Biochemist: The target is the regulatory protein ArsR, with the sequence MEQVNAILALAALAQSTRLETFRLLVRHEPDGLPAGDIARALAVPHNTMSTHLNILARAGLVSSERRSRLIVYRADVSRLRDLTLFLVQDCCGGNADLCAPLVEALNPCRSSEKVAP
The starting binder is a nanobody, with the sequence ELQLVESGGGLVQAGGSLTVSCAASGDISGIEYMGWSRQAPGKERELVAEIDSDGSTSYADTVKGRFTISRDNAKNTLYLQMNSLKPEDTAMYYCAALQKPYGNLLEHWGQGTQVTVSG

The two are predicted to dock like this:
Amino acid sequence: MEQVNAILALAALAQSTRLETFRLLVRHEPDGLPAGDIARALAVPHNTMSTHLNILARAGLVSSERRSRLIVYRADVSRLRDLTLFLVQDCCGGNADLCAPLVEALNPCRSSEKVAP
Amino acid sequence: ELQLVESGGGLVQAGGSLTVSCAASGDISGIEYMGWSRQAPGKERELVAEIDSDGSTSYADTVKGRFTISRDNAKNTLYLQMNSLKPEDTAMYYCAALQKPYGNLLEHWGQGTQVTVSG
């Protein structure tokens, strides 16, 4: 991941509604949600939600697909993985003690156990 | 950034006609779809009509035969001709454009124009 793309992804997540949107979409993998459903869930006006989704999409953090008359949005988990790797890539530069706790903390995350409405 | 501005809304009597328009400006490249949606108070926003880049149109069943969507590509302007208007057509009418810069569709919306059908 290039530094400019990492900065874009971080900037896109640095807003409460966009952060909540990304986390909501992670919880709704693999089906995703249309913008109207996201707006309702977060109590945000539709046009405001569409603007946030466009910012996330330009950063590569969400993808969209047209299903009939709806645009369905999904979190791009591979972009999250790439961002995480960019942030920690220097741990392999010989300081395993610095990064080992971080790697261990990520291992206890079981996606099947974290789903809660 | 793509910007959409609606105009032409107003008060009209039942059975009358009205044309609303939507001017697109800014980054207009890669628009795949344009359309009109409407939202009455207390209701969900519903798609009314859309036109794709090839000129193919589709309509909600509630407006078929009464509404016509068209686009002037030279002016980057979308139109909705509304005939035989009914009180249930009263709503805020929103212009939308779906733009595909990177393989994802981006949704852009105007601020809306009010159409009120009396009688």
């Amino acid at each position: 991941m290039e530094q400019v793309n990492a900065i874009l992804a971080l900037a896109a997540l640095a807003q409460s509604t966009r952060l909540e949107t990304f986390r909501l979409l992670v919880r709704h993998e693999p089906d995703g949600l249309p913008a109207g459903d996201i707006a309702r869930a977060l109590a945000v006006p539709h046009n405001t939600m569409s603007t946030h989704l466009n910012i996330l999409a330009r950063a590569g953090l969400v993808s969209s697909e047209r299903r009939s008359r709806l645009i369905v949005y999904r979190a791009d988990v591979s972009r999250l993985r790439d961002l995480t790797l960019f942030l920690v890539q220097d741990c392999c530069g010989g300081n395993a003690d610095l990064c080992a706790p971080l790697v261990e903390a990520l291992n206890p995350c079981r996606s099947s156990e974290k789903v809660a409405p | 950034e793509l910007q959409l501005v609606e105009s032409g809304g107003g008060l009209v009597q039942a059975g009358g006609s009205l044309t609303v328009s939507c001017a697109a400006s800014g980054d207009i490249s890669g628009i795949e779809y344009m359309g009109w949606s409407r939202q009455a108070p207390g209701k969900e926003r519903e798609l009314v009509a859309e036109i794709d880049s090839d000129g193919s149109t589709s309509y909600a069943d509630t407006v078929k035969g009464r509404f016509t969507i068209s686009r002037d590509n030279a002016k980057n302007t979308l139109y909705l001709q509304m005939n035989s208007l009914k009180p249930e057509d009263t709503a805020m009418y929103y212009c939308a454009a779906l733009q595909k810069p990177y393989g994802n569709l981006l949704e852009h919306w105007g601020q809306g124009t009010q159409v009120t059908v009396s009688g």

Structural biologist: Every structure here is a computed model, so each effect on binding is a prediction, not a measurement.

Biochemist: Numbering straight along each chain, the first step makes Pro101→Leu and Tyr102→Gly in the binder's CDR3. Neither original residue has a steady contact with the target. What happens?

Structural biologist: The pair is predicted to be harmless but brings no gain, so the starting design remains the incumbent, the one to beat. Neither Leu101 nor Gly102 settles against the target, which probably explains why so little changes.

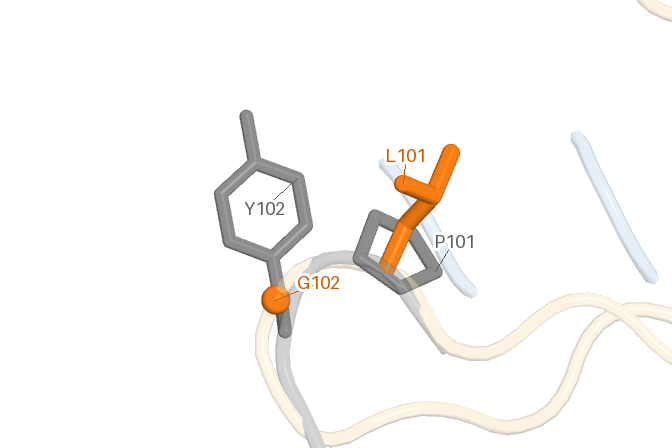
Pro101→Leu and Tyr102→Gly, with old side chains gray and new ones orange; target residues, blue in close-ups, are too distant to draw here. Dashes in these pictures mark polar contacts in a single prediction; the discussion ignores those that don't recur across predictions.

Biochemist: In CDR1, Tyr33 rests against the target's Arg66. What does Tyr33→Glu do?

Structural biologist: Predicted affinity decreases, even though Glu33 forms a salt bridge with Arg66. A charged pair must shed water to form, and here it may be worth less than a broad aromatic ring lying against the arginine.

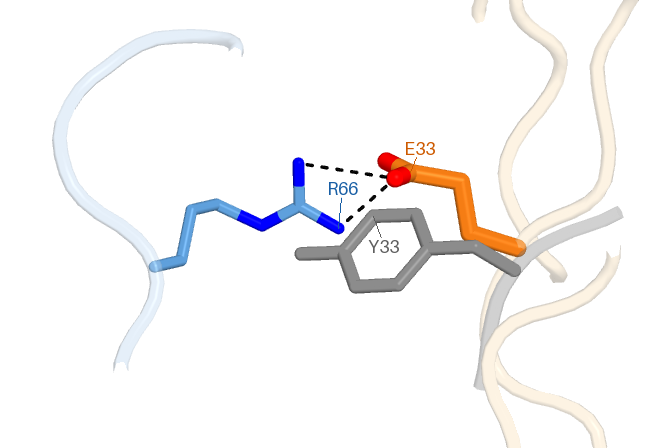
Tyr33→Glu beside the target's Arg66.

Biochemist: Leu106 in CDR3 lies against Asn54 and Arg58 on a target helix. How about Leu106→His?

Structural biologist: It comes out far behind in the prediction. The binder can no longer be placed reliably, so there are no new contacts to read. A polar, rigid ring may be a poor substitute for leucine's nonpolar branch.

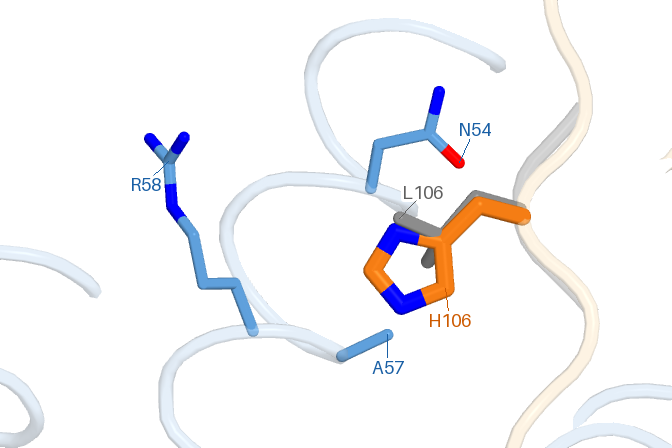
Leu106→His with target residues Asn54, Ala57 and Arg58.

Biochemist: Its neighbour Leu105 makes a backbone hydrogen bond to the target's Ser64 and touches Ile71. What follows from Leu105→His?

Structural biologist: This is expected to hurt badly, and the binding arrangement becomes uncertain. Histidine has the same backbone groups to offer, so I suspect the side chain, which is less suited to hydrophobic contact with Ile71.

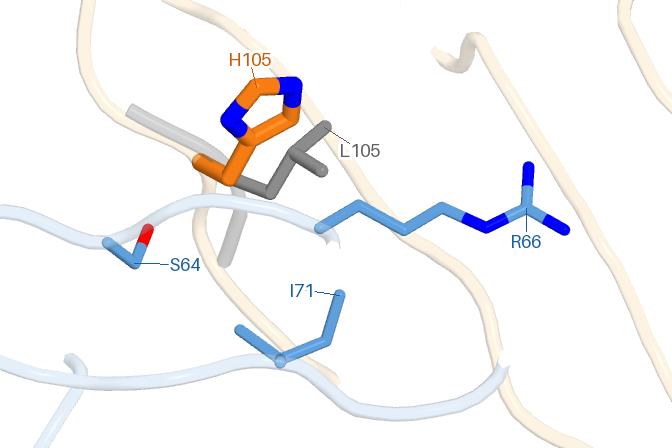
Leu105→His near the target's Ser64, Arg66 and Ile71.

Biochemist: Back at the ring that meets the target's Arg66, what about Tyr33→His?

Structural biologist: That variant is far inferior by the score, with no dependable model of the complex. Histidine is aromatic, but smaller and less electron-rich than tyrosine, so it may be a poorer partner for arginine's positive charge.

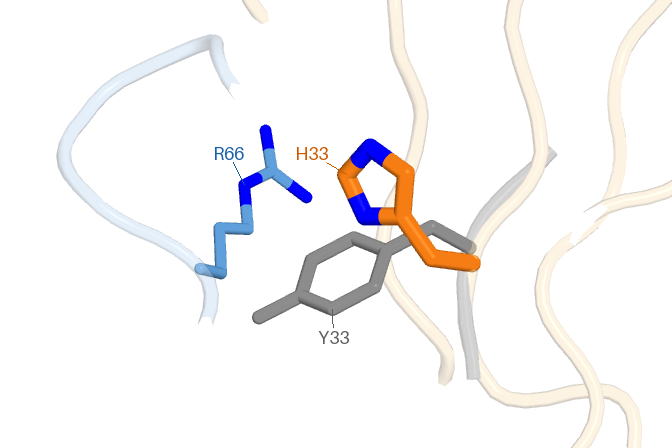
Tyr33→His laid onto the incumbent's pose, beside the target's Arg66.

Biochemist: Next come Ser58→Asp and Leu106→Phe together. Ser58 in CDR2 hydrogen-bonds to the target's Arg69, while Leu106 meets its Asn54 and Arg58. How does the pair fare?

Structural biologist: Predicted affinity decreases sharply. The model cannot settle where the binder sits, and this step alone cannot tell us which mutation is responsible.

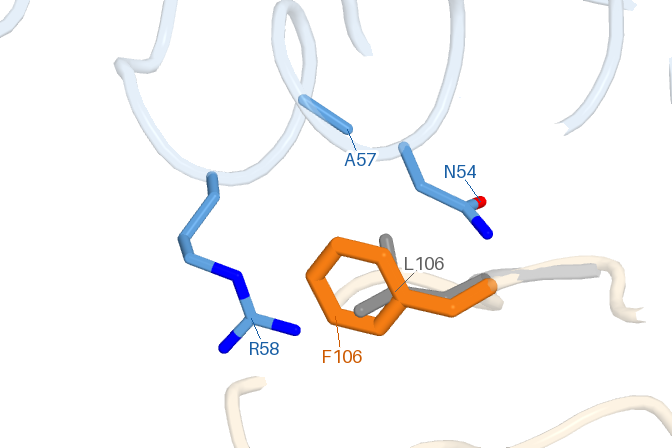
Leu106→Phe from the paired mutations, with the target's Asn54, Ala57 and Arg58.

Biochemist: And Leu106→Phe alone, at that same helix contact?

Structural biologist: It is predicted to be very harmful, again without a trustworthy placement. Phenylalanine is therefore enough to produce a loss like the previous one. Being hydrophobic apparently does not suffice here, and the ring may be too large or too flat.

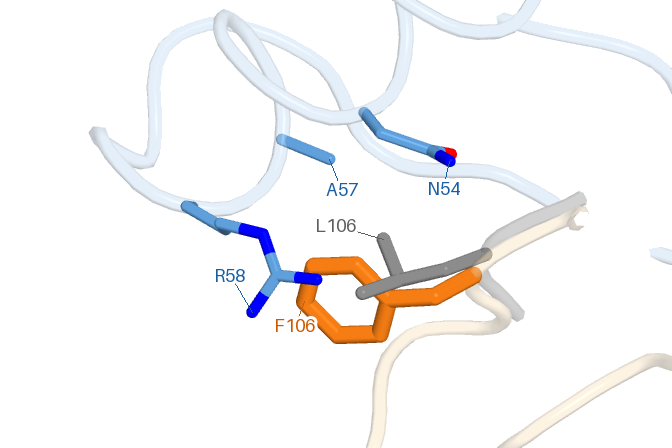
Leu106→Phe alone, with the target's Asn54, Ala57 and Arg58.

Biochemist: Now Asn104→Ser with Glu107→Ala, both in CDR3. Asn104 hydrogen-bonds to the backbone of the target's Val62. Glu107 touches the target's Ile71 and hydrogen-bonds to Tyr73 and, through its own backbone, to Asn54. What is the result?

Structural biologist: The variant falls far behind in the prediction, and its contacts cannot be read with confidence. Shortening both side chains plausibly strips away hydrogen bonds and packing, but I cannot divide the loss between them.

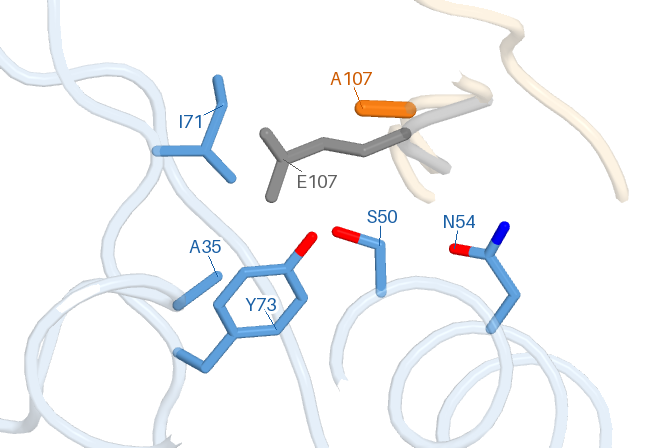
Glu107→Ala laid onto the incumbent's pose, with the target's Ala35, Ser50, Asn54, Ile71 and Tyr73.

Biochemist: What about Ser58→Asp alone, replacing the serine that hydrogen-bonds to the target's Arg69?

Structural biologist: Predicted affinity increases, and this becomes the incumbent. Asp58 forms a salt bridge with Arg69, which sits in a target loop. The likely benefit is a complementary charge where a polar contact already exists. The earlier pairing with Phe106 masks that gain.

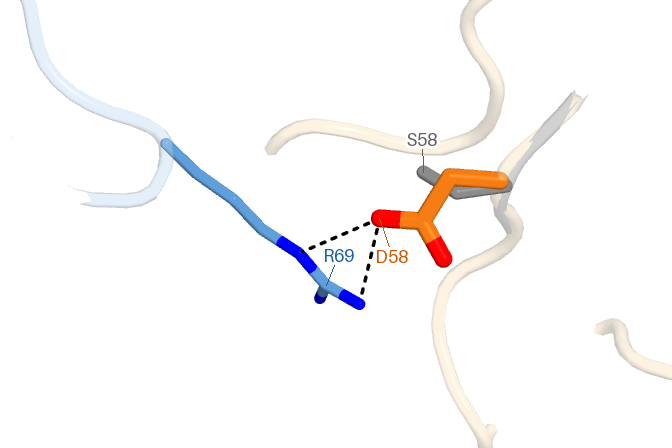
Ser58→Asp beside the target's Arg69.

Biochemist: With Asp58 carried forward, how does Leu106→Asp do, where leucine meets the target's Asn54 and Arg58?

Structural biologist: It is expected to hurt a great deal, and no reliable complex emerges. A nearby arginine does not guarantee that an acid fits. Leucine probably covers the hydrocarbon portions of those side chains, which a short, charged aspartate would do poorly.

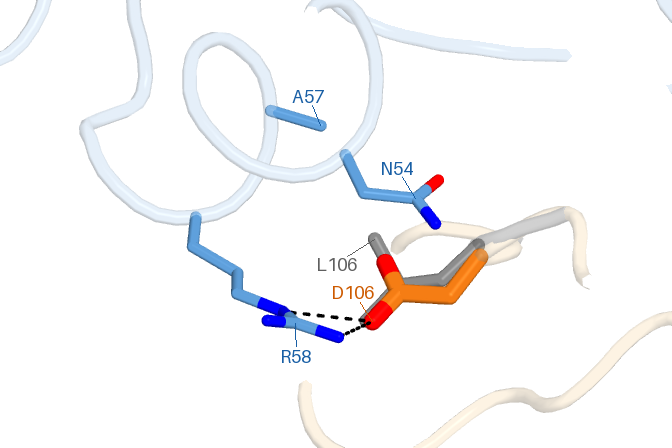
Leu106→Asp near the target's Asn54, Ala57 and Arg58.

Biochemist: And Leu106→Gln, facing those same two target residues?

Structural biologist: It is inferior to the incumbent by the score. Gln106 still lies against Asn54 but loses Arg58. Its flexible chain may imitate part of leucine's shape, while its polar tip seems unable to supply the rest of the packing.

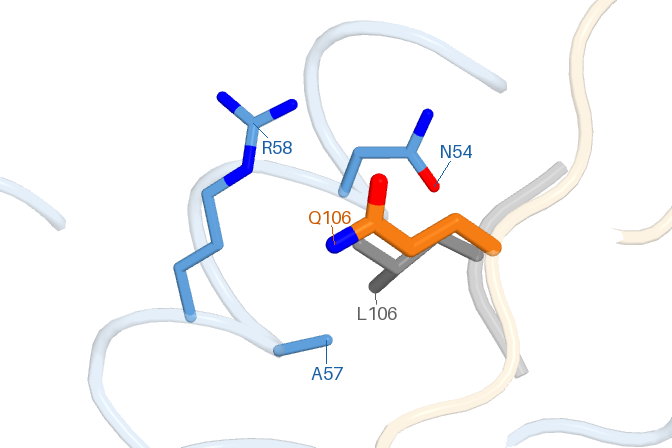
Leu106→Gln with the target's Asn54, Ala57 and Arg58.

Biochemist: Leu98, near the start of CDR3, touches Ile71 on a target strand. What does Leu98→Asp give?

Structural biologist: Predicted affinity decreases steeply, leaving the binder's position unresolved. Isoleucine offers nothing to a carboxylate, so the mutation probably trades a hydrophobic contact for a charge poorly supplied with water.

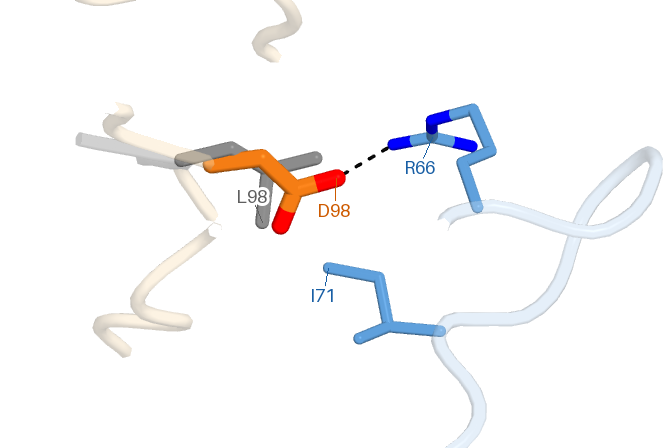
Leu98→Asp near the target's Arg66 and Ile71.

Biochemist: What happens with Leu106→Val, again at the contact with the target's Asn54 and Arg58?

Structural biologist: It comes out far behind in the prediction. Val106 keeps Asn54 but misses Arg58, presumably because it is a carbon shorter. Glutamine loses the same contact at less cost, so the contacts do not explain the size of the drop. Together, the variants suggest that leucine's length, shape and nonpolar character all matter.

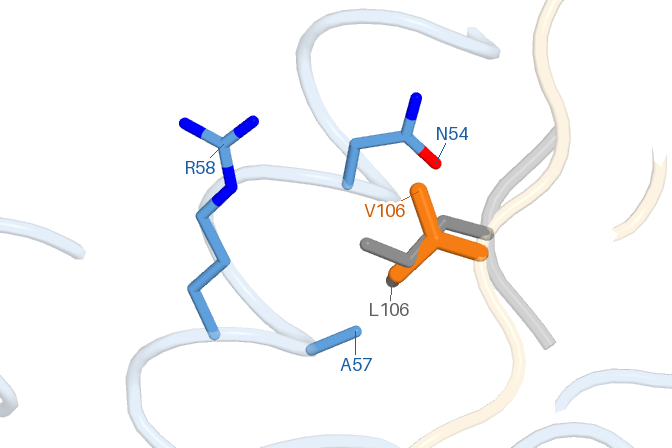
Leu106→Val beside the target's Asn54, Ala57 and Arg58.

Biochemist: The next step combines Tyr59→Phe and Leu98→Val. Tyr59 in CDR2 hydrogen-bonds through its backbone to the target's Arg69, and Leu98 meets the target's Ile71. How does that compare?

Structural biologist: It comes out ahead in the prediction, so both mutations join Asp58 in the incumbent. Phe59 keeps the backbone bond, and Val98 still touches Ile71. The binder's Leu105 also gains packing across the target's Glu65, Arg66 and Ile71. Perhaps CDR3 settles more closely onto the strands, but neither mutation is examined alone, so the credit belongs to the pair.

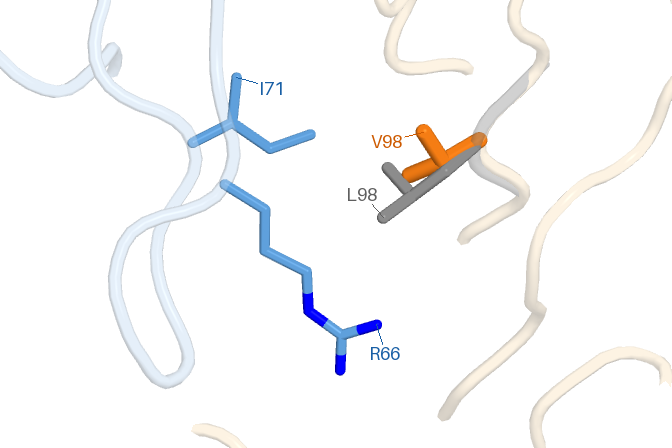
Leu98→Val from the paired mutations, with the target's Arg66 and Ile71.

Biochemist: Glu50 in CDR2 forms a salt bridge with the target's Arg66. What about Glu50→Lys?

Structural biologist: That is predicted to be harmful. Lys50 puts a positive charge near Arg66, probably replacing attraction with repulsion. Elsewhere, the binder's Glu107 exchanges its hydrogen bond to the target's Tyr73 for one to the target's Ser50.

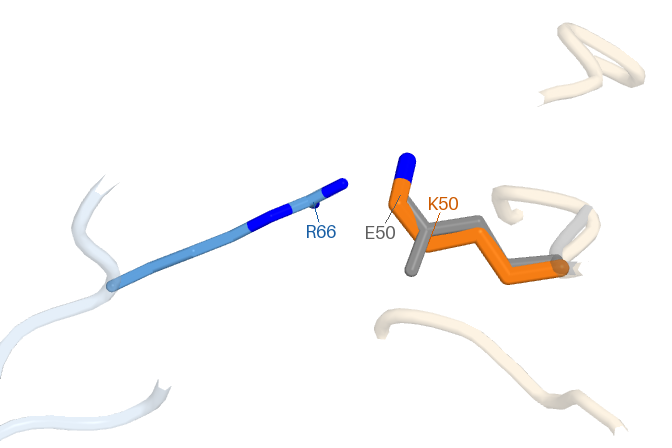
Glu50→Lys beside the target's Arg66.

Biochemist: Leu105 now lies across the target's Glu65, Arg66 and Ile71, with its backbone bonded to Ser64. How does Leu105→Asn fare?

Structural biologist: By the score, it is far inferior. Asn105 keeps the backbone bond and the Ile71 contact, and even adds a hydrogen bond to Ser64, but it loses Glu65 and Arg66. As with histidine here, a polar side chain seems unable to replace leucine's nonpolar surface.

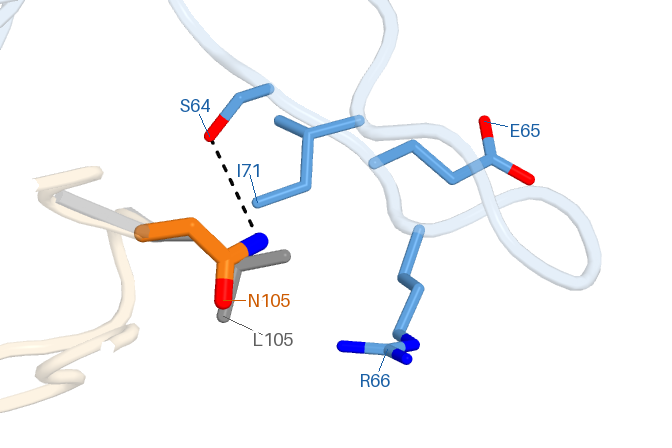
Leu105→Asn with the target's Ser64, Glu65, Arg66 and Ile71.

Biochemist: Pro101 in CDR3 still has no steady target contact. What does Pro101→Phe do?

Structural biologist: It is predicted to be helpful and is carried forward. Phe101 rests against the target's Arg58. The binder's Asn104 gains contact with the target's Ser63, while Glu107 loses its hydrogen bond to the target's Tyr73. The ring probably offers arginine a broad face to lie on. Leucine at 101 finds no such contact, although it comes with Gly102 and in an earlier design.

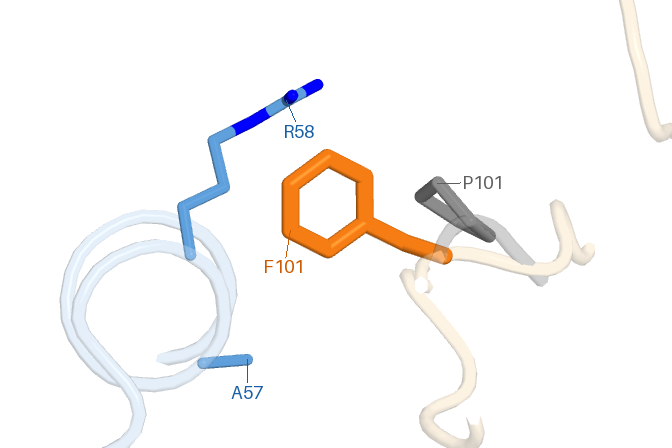
Pro101→Phe near the target's Ala57 and Arg58.

Biochemist: Which design stands best overall?

Structural biologist: The one carrying Ser58→Asp, Tyr59→Phe, Leu98→Val and Pro101→Phe. It comes out far ahead of the start in the prediction, with a confidently modelled interface. Its sequence is ELQLVESGGGLVQAGGSLTVSCAASGDISGIEYMGWSRQAPGKERELVAEIDSDGSTDFADTVKGRFTISRDNAKNTLYLQMNSLKPEDTAMYYCAAVQKFYGNLLEHWGQGTQVTVSG

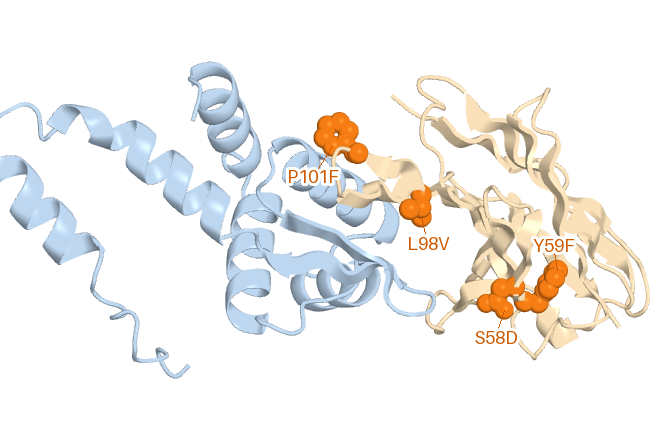
The final complex, with the target pale blue, the binder pale orange and side chains that differ from the start as orange spheres.

Biochemist: So what does this target want from a binder?

Structural biologist: The predictions favor a suitable partner for each arginine. The target's Arg69 takes an acid at binder position 58, and its Arg66 takes both Glu50 and the ring of Tyr33. Its Arg58 is served by packing from Phe101 and Leu106. Along the target's strands, around Ile71, the models favor aliphatic side chains: leucine at 105, and valine at 98 in combination with Phe59.

They also favor keeping Asn104 and Glu107, judged only as a pair. In the binder's framework, Glu44 pairs with the target's Arg40, Leu47 touches its Arg69, and Arg45 and Trp109 meet its His46 and Asn47, though no step probes their worth.

The predictions argue against glutamate or histidine at 33, a positive charge at 50, an acid at 98 and polar residues at 105. At 106, every replacement examined trails leucine, whether larger, smaller or more polar. An added salt bridge or hydrogen bond is not expected to help where it costs well-fitted packing.